# Substitutions in a nanobody against a Promicromonospora peptidase

Target, a peptidase from Promicromonospora (possibly a single domain): MAAPEFVVQAGKVLNPWMLRVAGHVPPWVALHHVGRRSGKEYTTPLVAFAARPGEHVVAVLPLPWGSGTDWARNTMSSGTVRVTRGGHEFEVRDVRLVPAHEAVGWLAPVPAKLMSAVGVEECLVGTLHRA

Starting nanobody, numbered sequentially along the chain: QVQLVESGGGLVQAGGSLRLSCGASGTTSNIYMMGWYRQASGKQRELVASILLDFFIYYADSVKGRFTISRDNAKNTVYLQMNSLKPEDTAVYYCKASARIDGRALKYWGQGTQVTVSS

A model of the two together, with the target as the first chain:
């Protein structure tokens, strides 16, 4: 069983010291989502940010391929998903689709610039809770 | 301006293969994402496969393991190799490109090419 091909190809381009440095800059999480038709469980590695637009901490999940990916549709269908980061489990609740220009205003400058550079138009957003 | 032209569609029996091509012309230097969508009769257009920044690839679960997207940057061409085709793959396939011009993300679509898979 091998990692997804695009992850392997990206790793080959970056030298080992770059990967060691990137591993200390955490935006990567494991998203645990359930197939909306099959009920089957999936785990997808992806980038997620935390933000506090009001009184609650939210998880912001950029959608660089848009809301039509299987993992995005599964997450919206269930409304709640589990996320693993650094060995700790969290639950993201009340997931909704949010325009990226709105979410950019909640984020630190580096995440905001990354989303803009890639042309992210939409994000999934939900309240973040420890599992 | 970016113009996209698809080719390679057609009629094929189940289990067969087709290779779609999409050539981009015009102001192509700022294209950061190319991909394939499909629309079956009476259904919404859906994302099939996309390549971001020349190496981050997404596949829909329904096509993973059967379809392969690739890009020839020298020719600004994206390909979709479709193997083990099934009748449910029957659709019009559209090429899409996303480009960043003057800080704006602009999207371009091809005219579509019909793929019909007979049982």
């Amino acid at each position: 069983m091998a990692a997804p091909e695009f992850v392997v190809q990206a790793g080959k381009v970056l030298n080992p010291w770059m990967l060691r440095v990137a591993g200390h800059v955490p935006p990567w999480v494991a998203l645990h989502h359930v197939g909306r038709r099959s009920g089957k469980e999936y785990t997808t590695p992806l980038v997620a940010f935390a933000a506090r637009p009001g009184e609650h901490v939210v998880a912001v999940l950029p959608l660089p391929w848009g809301s039509g990916t299987d993992w995005a549709r599964n997450t919206m269908s269930s409304g709640t998903v589990r996320v693993t980061r650094g060995g700790h489990e969290f639950e993201v609740r009340d997931v909704r689709l949010v325009p990226a220009h709105e979410a950019v205003g909640w984020l630190a400058p580096v995440p905001a610039k990354l989303m803009s550079a890639v042309g992210v138009e939409e994000c999934l957003v939900g309240t973040l809770h420890r599992a | 301006q970016v113009q996209l032209v698809e080719s390679g569609g057609g009629l094929v029996q189940a289990g067969g293969s087709l290779r779609l091509s999409c050539g981009a012309s015009g102001t192509t230097s700022n294209i950061y994402m190319m991909g394939w969508y499909r629309q079956a009769s009476g259904k919404q257009r859906e994302l099939v496969a996309s390549i971001l920044l020349d190496f981050f690839i997404y596949y829909a679960d329904s096509v993973k393991g059967r379809f392969t997207i690739s890009r020839d940057n020298a020719k600004n061409t994206v390909y979709l190799q479709m193997n083990s085709l099934k009748p449910e793959d029957t659709a019009v396939y559209y090429c899409k490109a996303s480009a960043r011009i003057d800080g704006r993300a602009l999207k371009y679509w091809g005219q579509g090419t019909q793929v019909t898979v007979s049982s």

All structures and binding effects described here are computed, not measured.

(1) The first variant carries F56->I in the nanobody's CDR2, where phenylalanine rests against target W65. Binding is predicted to worsen, and the parent sequence stays. No reliable pose emerges, but isoleucine branches close to the backbone and may fit poorly against the tryptophan ring.

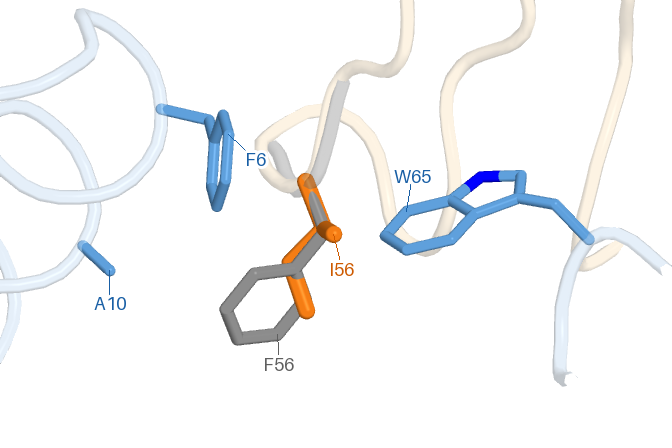
F56->I laid onto the parent pose near target F6, A10 and W65, with the old side chain gray, the new one orange and target residues blue. The close-ups each come from a single predicted structure, whose polar contacts are dashed; some don't hold up in repeat predictions, and the text doesn't count them.

(2) Y58->R replaces a CDR2 tyrosine that lies against target W65 and T69 and hydrogen-bonds to the backbone of target D70. The variant is expected to bind more loosely and is set aside. Its placement is uncertain; flexible arginine probably cannot reproduce a rigid ring with a precisely held hydroxyl.

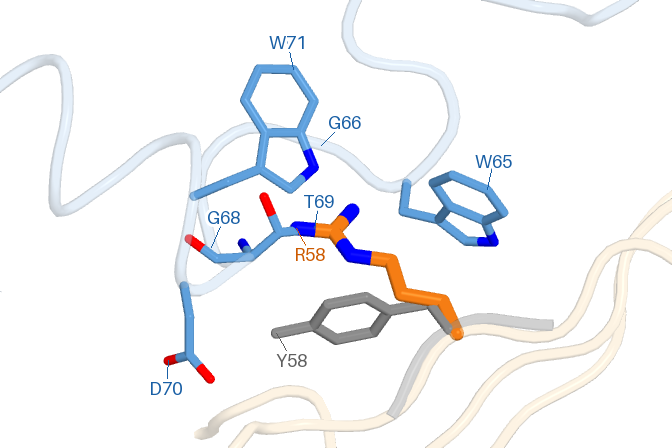
Y58->R laid onto the parent pose, with target W65, G66, G68, T69, D70 and W71.

(3) S50->L enlarges a CDR2 serine that contacts target W65. Predicted affinity turns out lower, so serine stays. The variant has no dependable pose, and one possibility is that leucine needs more room than the tryptophan leaves.

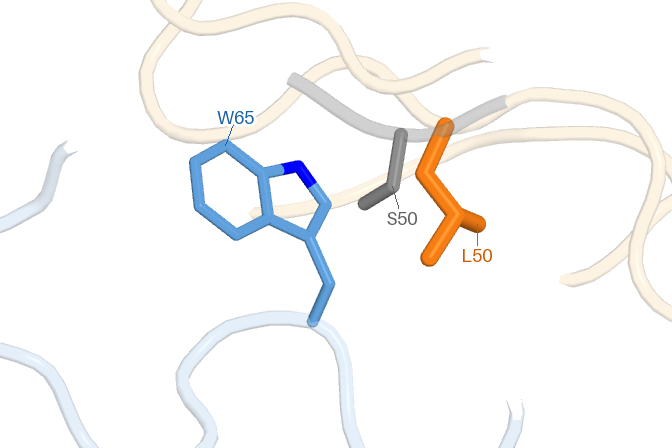
S50->L beside target W65.

(4) K107->R exchanges a CDR3 lysine that forms a salt bridge with target E121. The modelled grip is tighter than before, and R107 enters the parent sequence. Arginine keeps the bridge, while binder L47 gains contact with target T69. The broad guanidinium group may meet the carboxylate with better geometry than lysine's amine does.

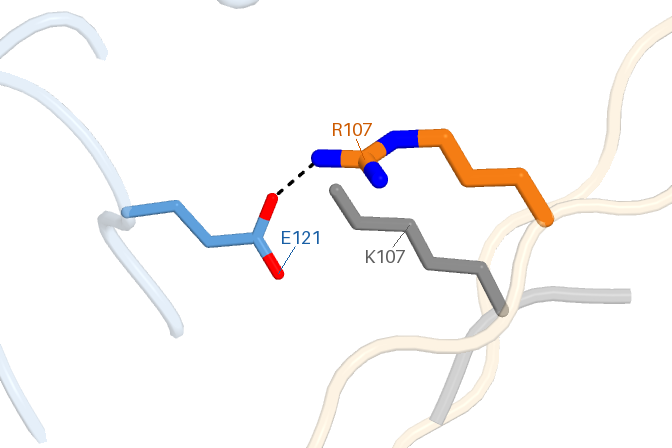
K107->R beside target E121.

(5) This variant combines S29->F, F55->T and Y58->L. In CDR1, S29 grazes target M1 and A2. In CDR2, F55 contacts target G11, while Y58 lies against target W65 and T69 and hydrogen-bonds to target D70. Predicted binding worsens greatly, and none of the substitutions is kept. No reliable pose is found. Losing the tyrosine's ring and hydroxyl is a plausible cause, but its share cannot be separated from the other changes.

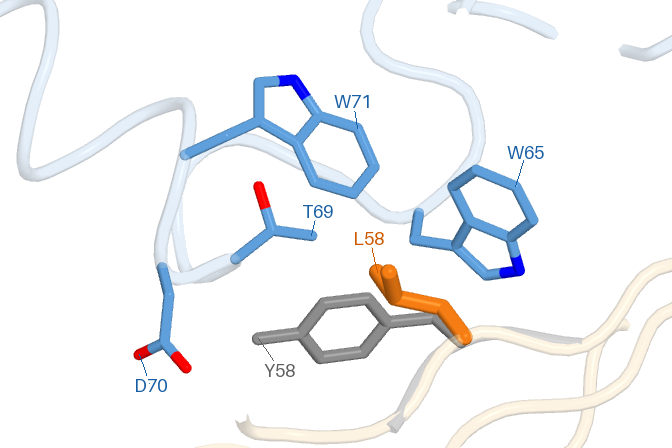
Y58->L laid onto the parent pose, with target W65, T69, D70 and W71.

(6) S98->R replaces a CDR3 serine that has no consistent target contact. The variant is computed to bind more loosely than the parent sequence, which stands. Arginine hydrogen-bonds to the backbone of target P64 and G119, while binder L47 loses target T69. In this setting, the new bonds may not repay the cost of bringing a charge into the interface without a salt bridge.

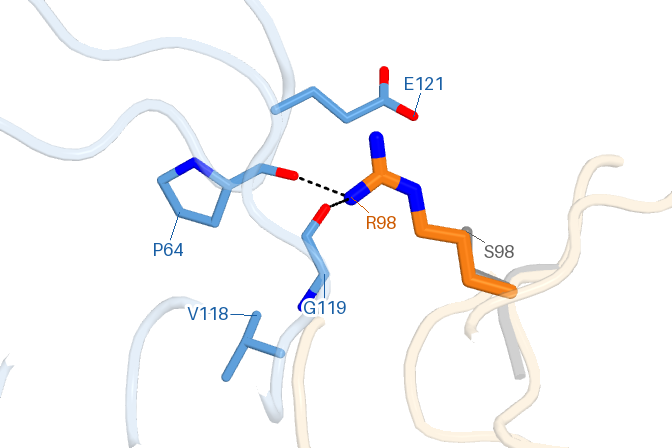
S98->R near target P64, V118, G119 and E121, with the parent laid onto the new pose.

(7) L53->G removes a CDR2 side chain that only brushes target A3, V7 and V118. Predicted affinity comes out lower, and leucine is retained. The variant cannot be placed with confidence. Even light hydrophobic contacts may help here, or glycine may leave the loop too flexible.

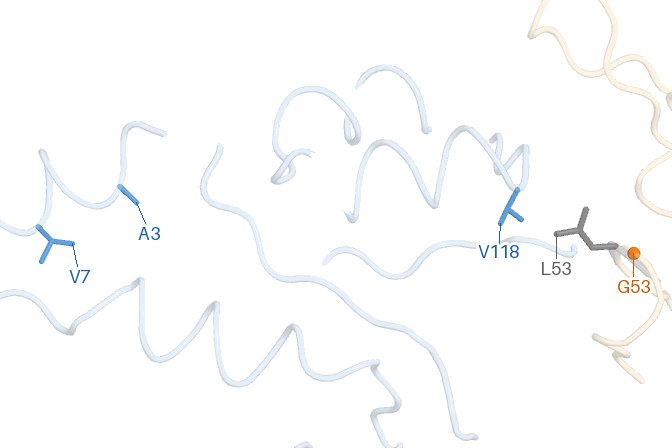
L53->G with target A3, V7 and V118.

(8) S50->Q lengthens the CDR2 serine, which in the current parent sequence lightly touches target W65. The modelled grip is far looser than before, and the substitution is dropped. No trustworthy pose results. Since both nonpolar leucine and polar glutamine fare worse than serine, size is a likelier obstacle than polarity.

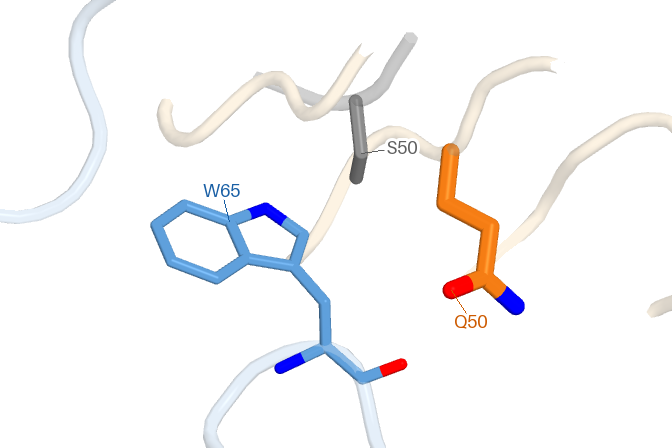
S50->Q beside target W65.

(9) A105->H replaces a CDR3 alanine that sits against target E121. Binding is predicted to improve, and H105 is carried forward. Histidine hydrogen-bonds to the backbone of target S116 and contacts target V118 and G119, suggesting that a polar ring makes fuller use of this surface than a methyl group. The pose also shifts. Binder L47 moves from target T69 to W65, binder S50 hydrogen-bonds to that tryptophan, and binder F55 meets target L14, while binder R100 loses its bond to the backbone of target A117.

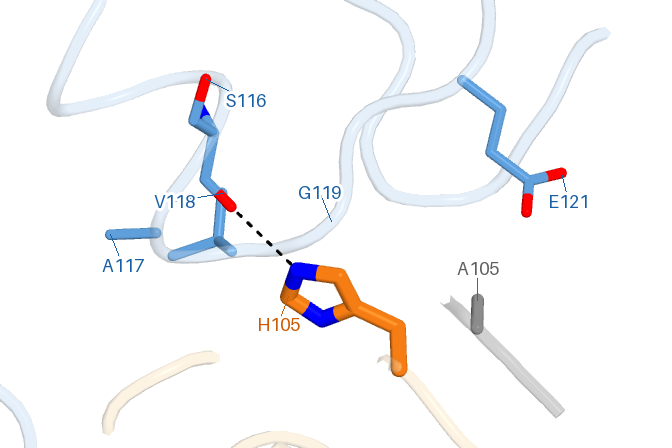
A105->H with target S116, A117, V118, G119 and E121.

(10) F56->M, I57->V and S98->R are made together. Beforehand, F56 contacts target W28, V47 and W65, its CDR2 neighbor I57 skims target N15 and W65, and S98 has no stable partner. The variant is expected to bind about as well as the parent sequence, which remains in place. M56 contacts target W28 and W65, V57 grazes target W65, and R98 hydrogen-bonds to the backbone of target G119. Binder M33 and H105 gain target P64 and A117, respectively, while binder F55 loses target L14. The gains and losses may cancel.

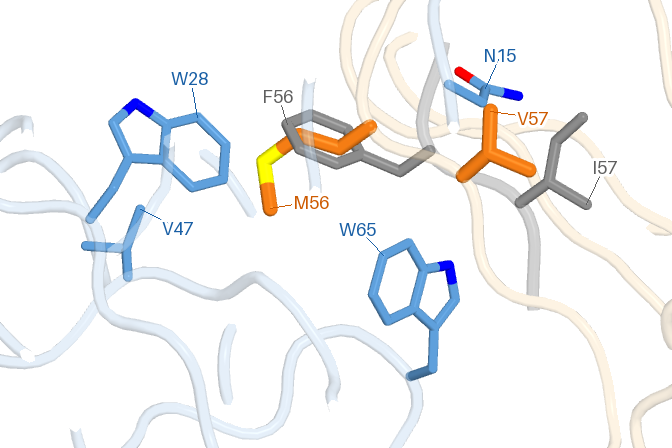
F56->M and I57->V with target N15, W28, V47 and W65.

(11) This variant joins Y32->N with I57->V and S98->R. In CDR1, Y32 rests on target V118; I57 brushes target N15 and W65, and S98 makes no lasting contact. Predicted affinity turns out higher, and all three substitutions enter the parent sequence. N32 has no steady partner and V57 grazes target W65, but R98 now forms a salt bridge with target E121 as well as bonding to the backbone of target G119. In a shifted pose, binder L47 returns from target W65 to T69, the binder's F56 backbone hydrogen-bonds to target W65, and binder Y58 gains a bond to target D70. Binder S50 loses its bond to target W65, and binder L52 leaves target V118. Removing the bulky tyrosine may let arginine reach the glutamate, although this variant isolates no single substitution.

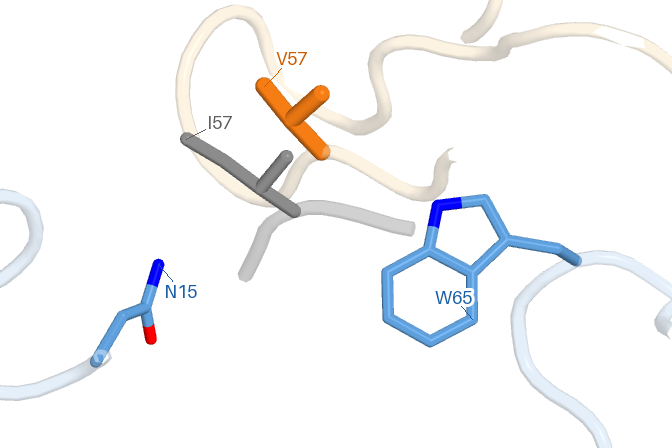
I57->V with target N15 and W65.

(12) R98->S restores serine in place of the arginine that engages target G119 and E121. The computed grip is far looser than before, so arginine stays. Serine finds no consistent contact, and the pose shifts, undoing the gains just made by binder L47, F56 and Y58. Binder S50 and L52 recover their earlier contacts, and binder N32 bonds to the backbone of target V118, apparently without compensating. This reversal isolates R98 as important in the present background. Comparison with variants 6 and 10 suggests that its value depends on reaching target E121.

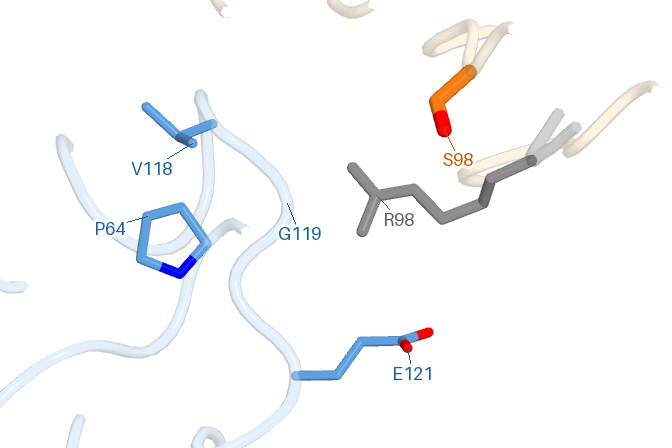
R98->S with target P64, V118, G119 and E121.

(13) D54->G removes a CDR2 aspartate with no regular target contact. Binding is predicted to hold, and the parent sequence is unchanged. Glycine likewise finds no partner, so this side chain probably contributes little.

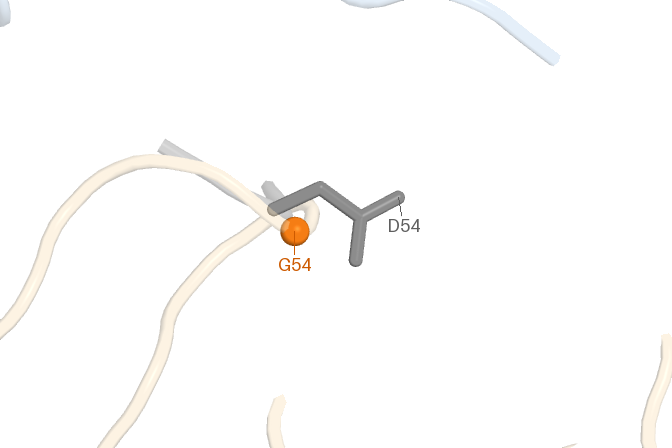
D54->G, with no target residue close enough to be drawn.

(14) F56->M is now made alone, at a residue that lies against target W65 and hydrogen-bonds to it through the binder backbone. The variant is expected to bind more tightly and becomes the parent sequence. Methionine preserves these interactions and adds contact with target P64. Its unbranched, flexible chain may follow the proline and tryptophan surface better than a rigid ring or the branched isoleucine of variant 1.

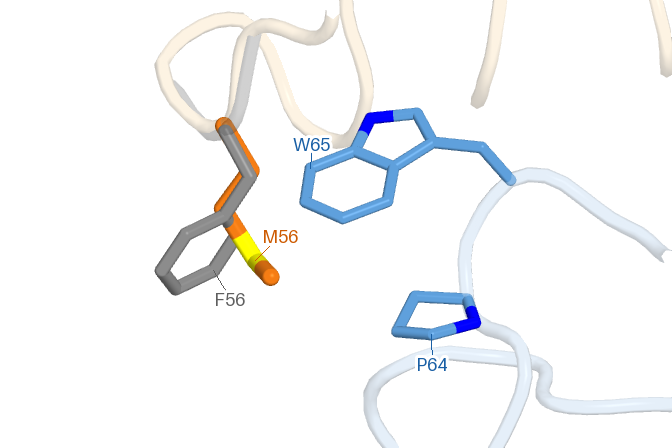
F56->M near target P64 and W65, with the parent laid onto the new pose.

(15) Y58->N shortens the residue that contacts target W65 and T69 and hydrogen-bonds to the backbone and side chain of target D70. Predicted affinity falls sharply, and tyrosine is kept. Asparagine still touches target W65 and T69 but makes no bond to D70, which suggests that the reach of the tyrosine hydroxyl matters greatly.

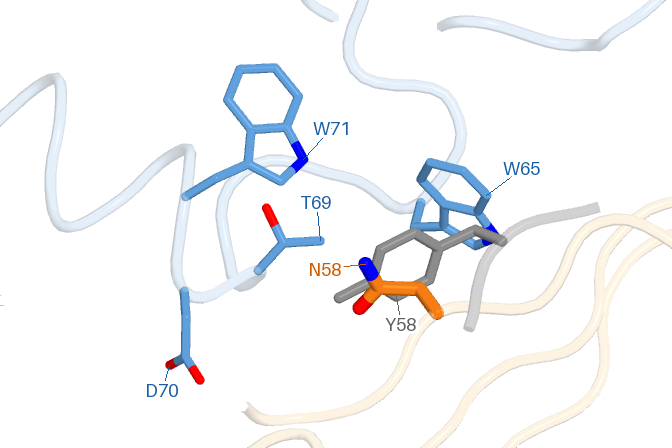
Y58->N with target W65, T69, D70 and W71.

The best design is variant 14, which carries Y32->N, F56->M, I57->V, S98->R, A105->H and K107->R. It is predicted to bind far better than the starting nanobody, and its interface is modelled with confidence.

Its sequence is: QVQLVESGGGLVQAGGSLRLSCGASGTTSNINMMGWYRQASGKQRELVASILLDFMVYYADSVKGRFTISRDNAKNTVYLQMNSLKPEDTAVYYCKARARIDGRHLRYWGQGTQVTVSS

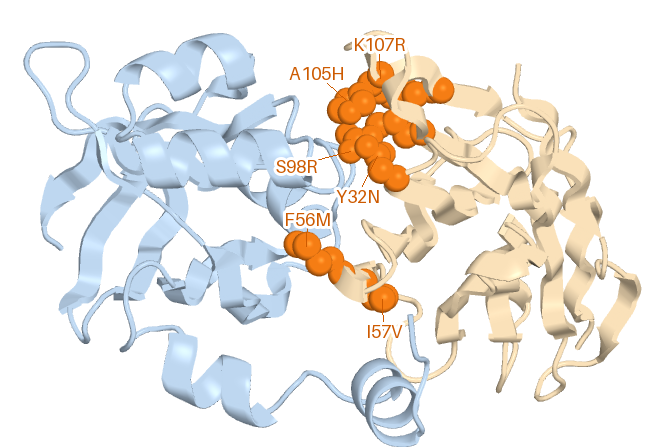
The final complex, with the target pale blue, the binder pale orange and the side chains that differ from the start as orange spheres.

The predictions favor a binder that engages two regions of this target. The first, from target P64 to D70, calls for close nonpolar packing supported by hydrogen bonds. Flexible methionine at binder position 56 covers target P64 and W65, while tyrosine at 58 spans target W65 and T69 and bonds to target D70. Binder M33, L47 and L52 supply the surrounding packing.

The second region, from target S116 to E121, favors positive charge and hydrogen-bond donors in CDR3. In the final model, binder R98 and R107 form salt bridges with target E121, binder H105 hydrogen-bonds to the same glutamate, and binder R100 bonds to the backbone of target S116. Binder L52 and L53 cover the nonpolar target V118. Arginine at 98 is favored in the company of binder N32 and V57, whose separate contributions are unknown.

The predictions argue against replacing binder Y58, enlarging S50, placing isoleucine at 56, reducing L53 to glycine, or introducing R98 where it cannot reach the target's glutamate.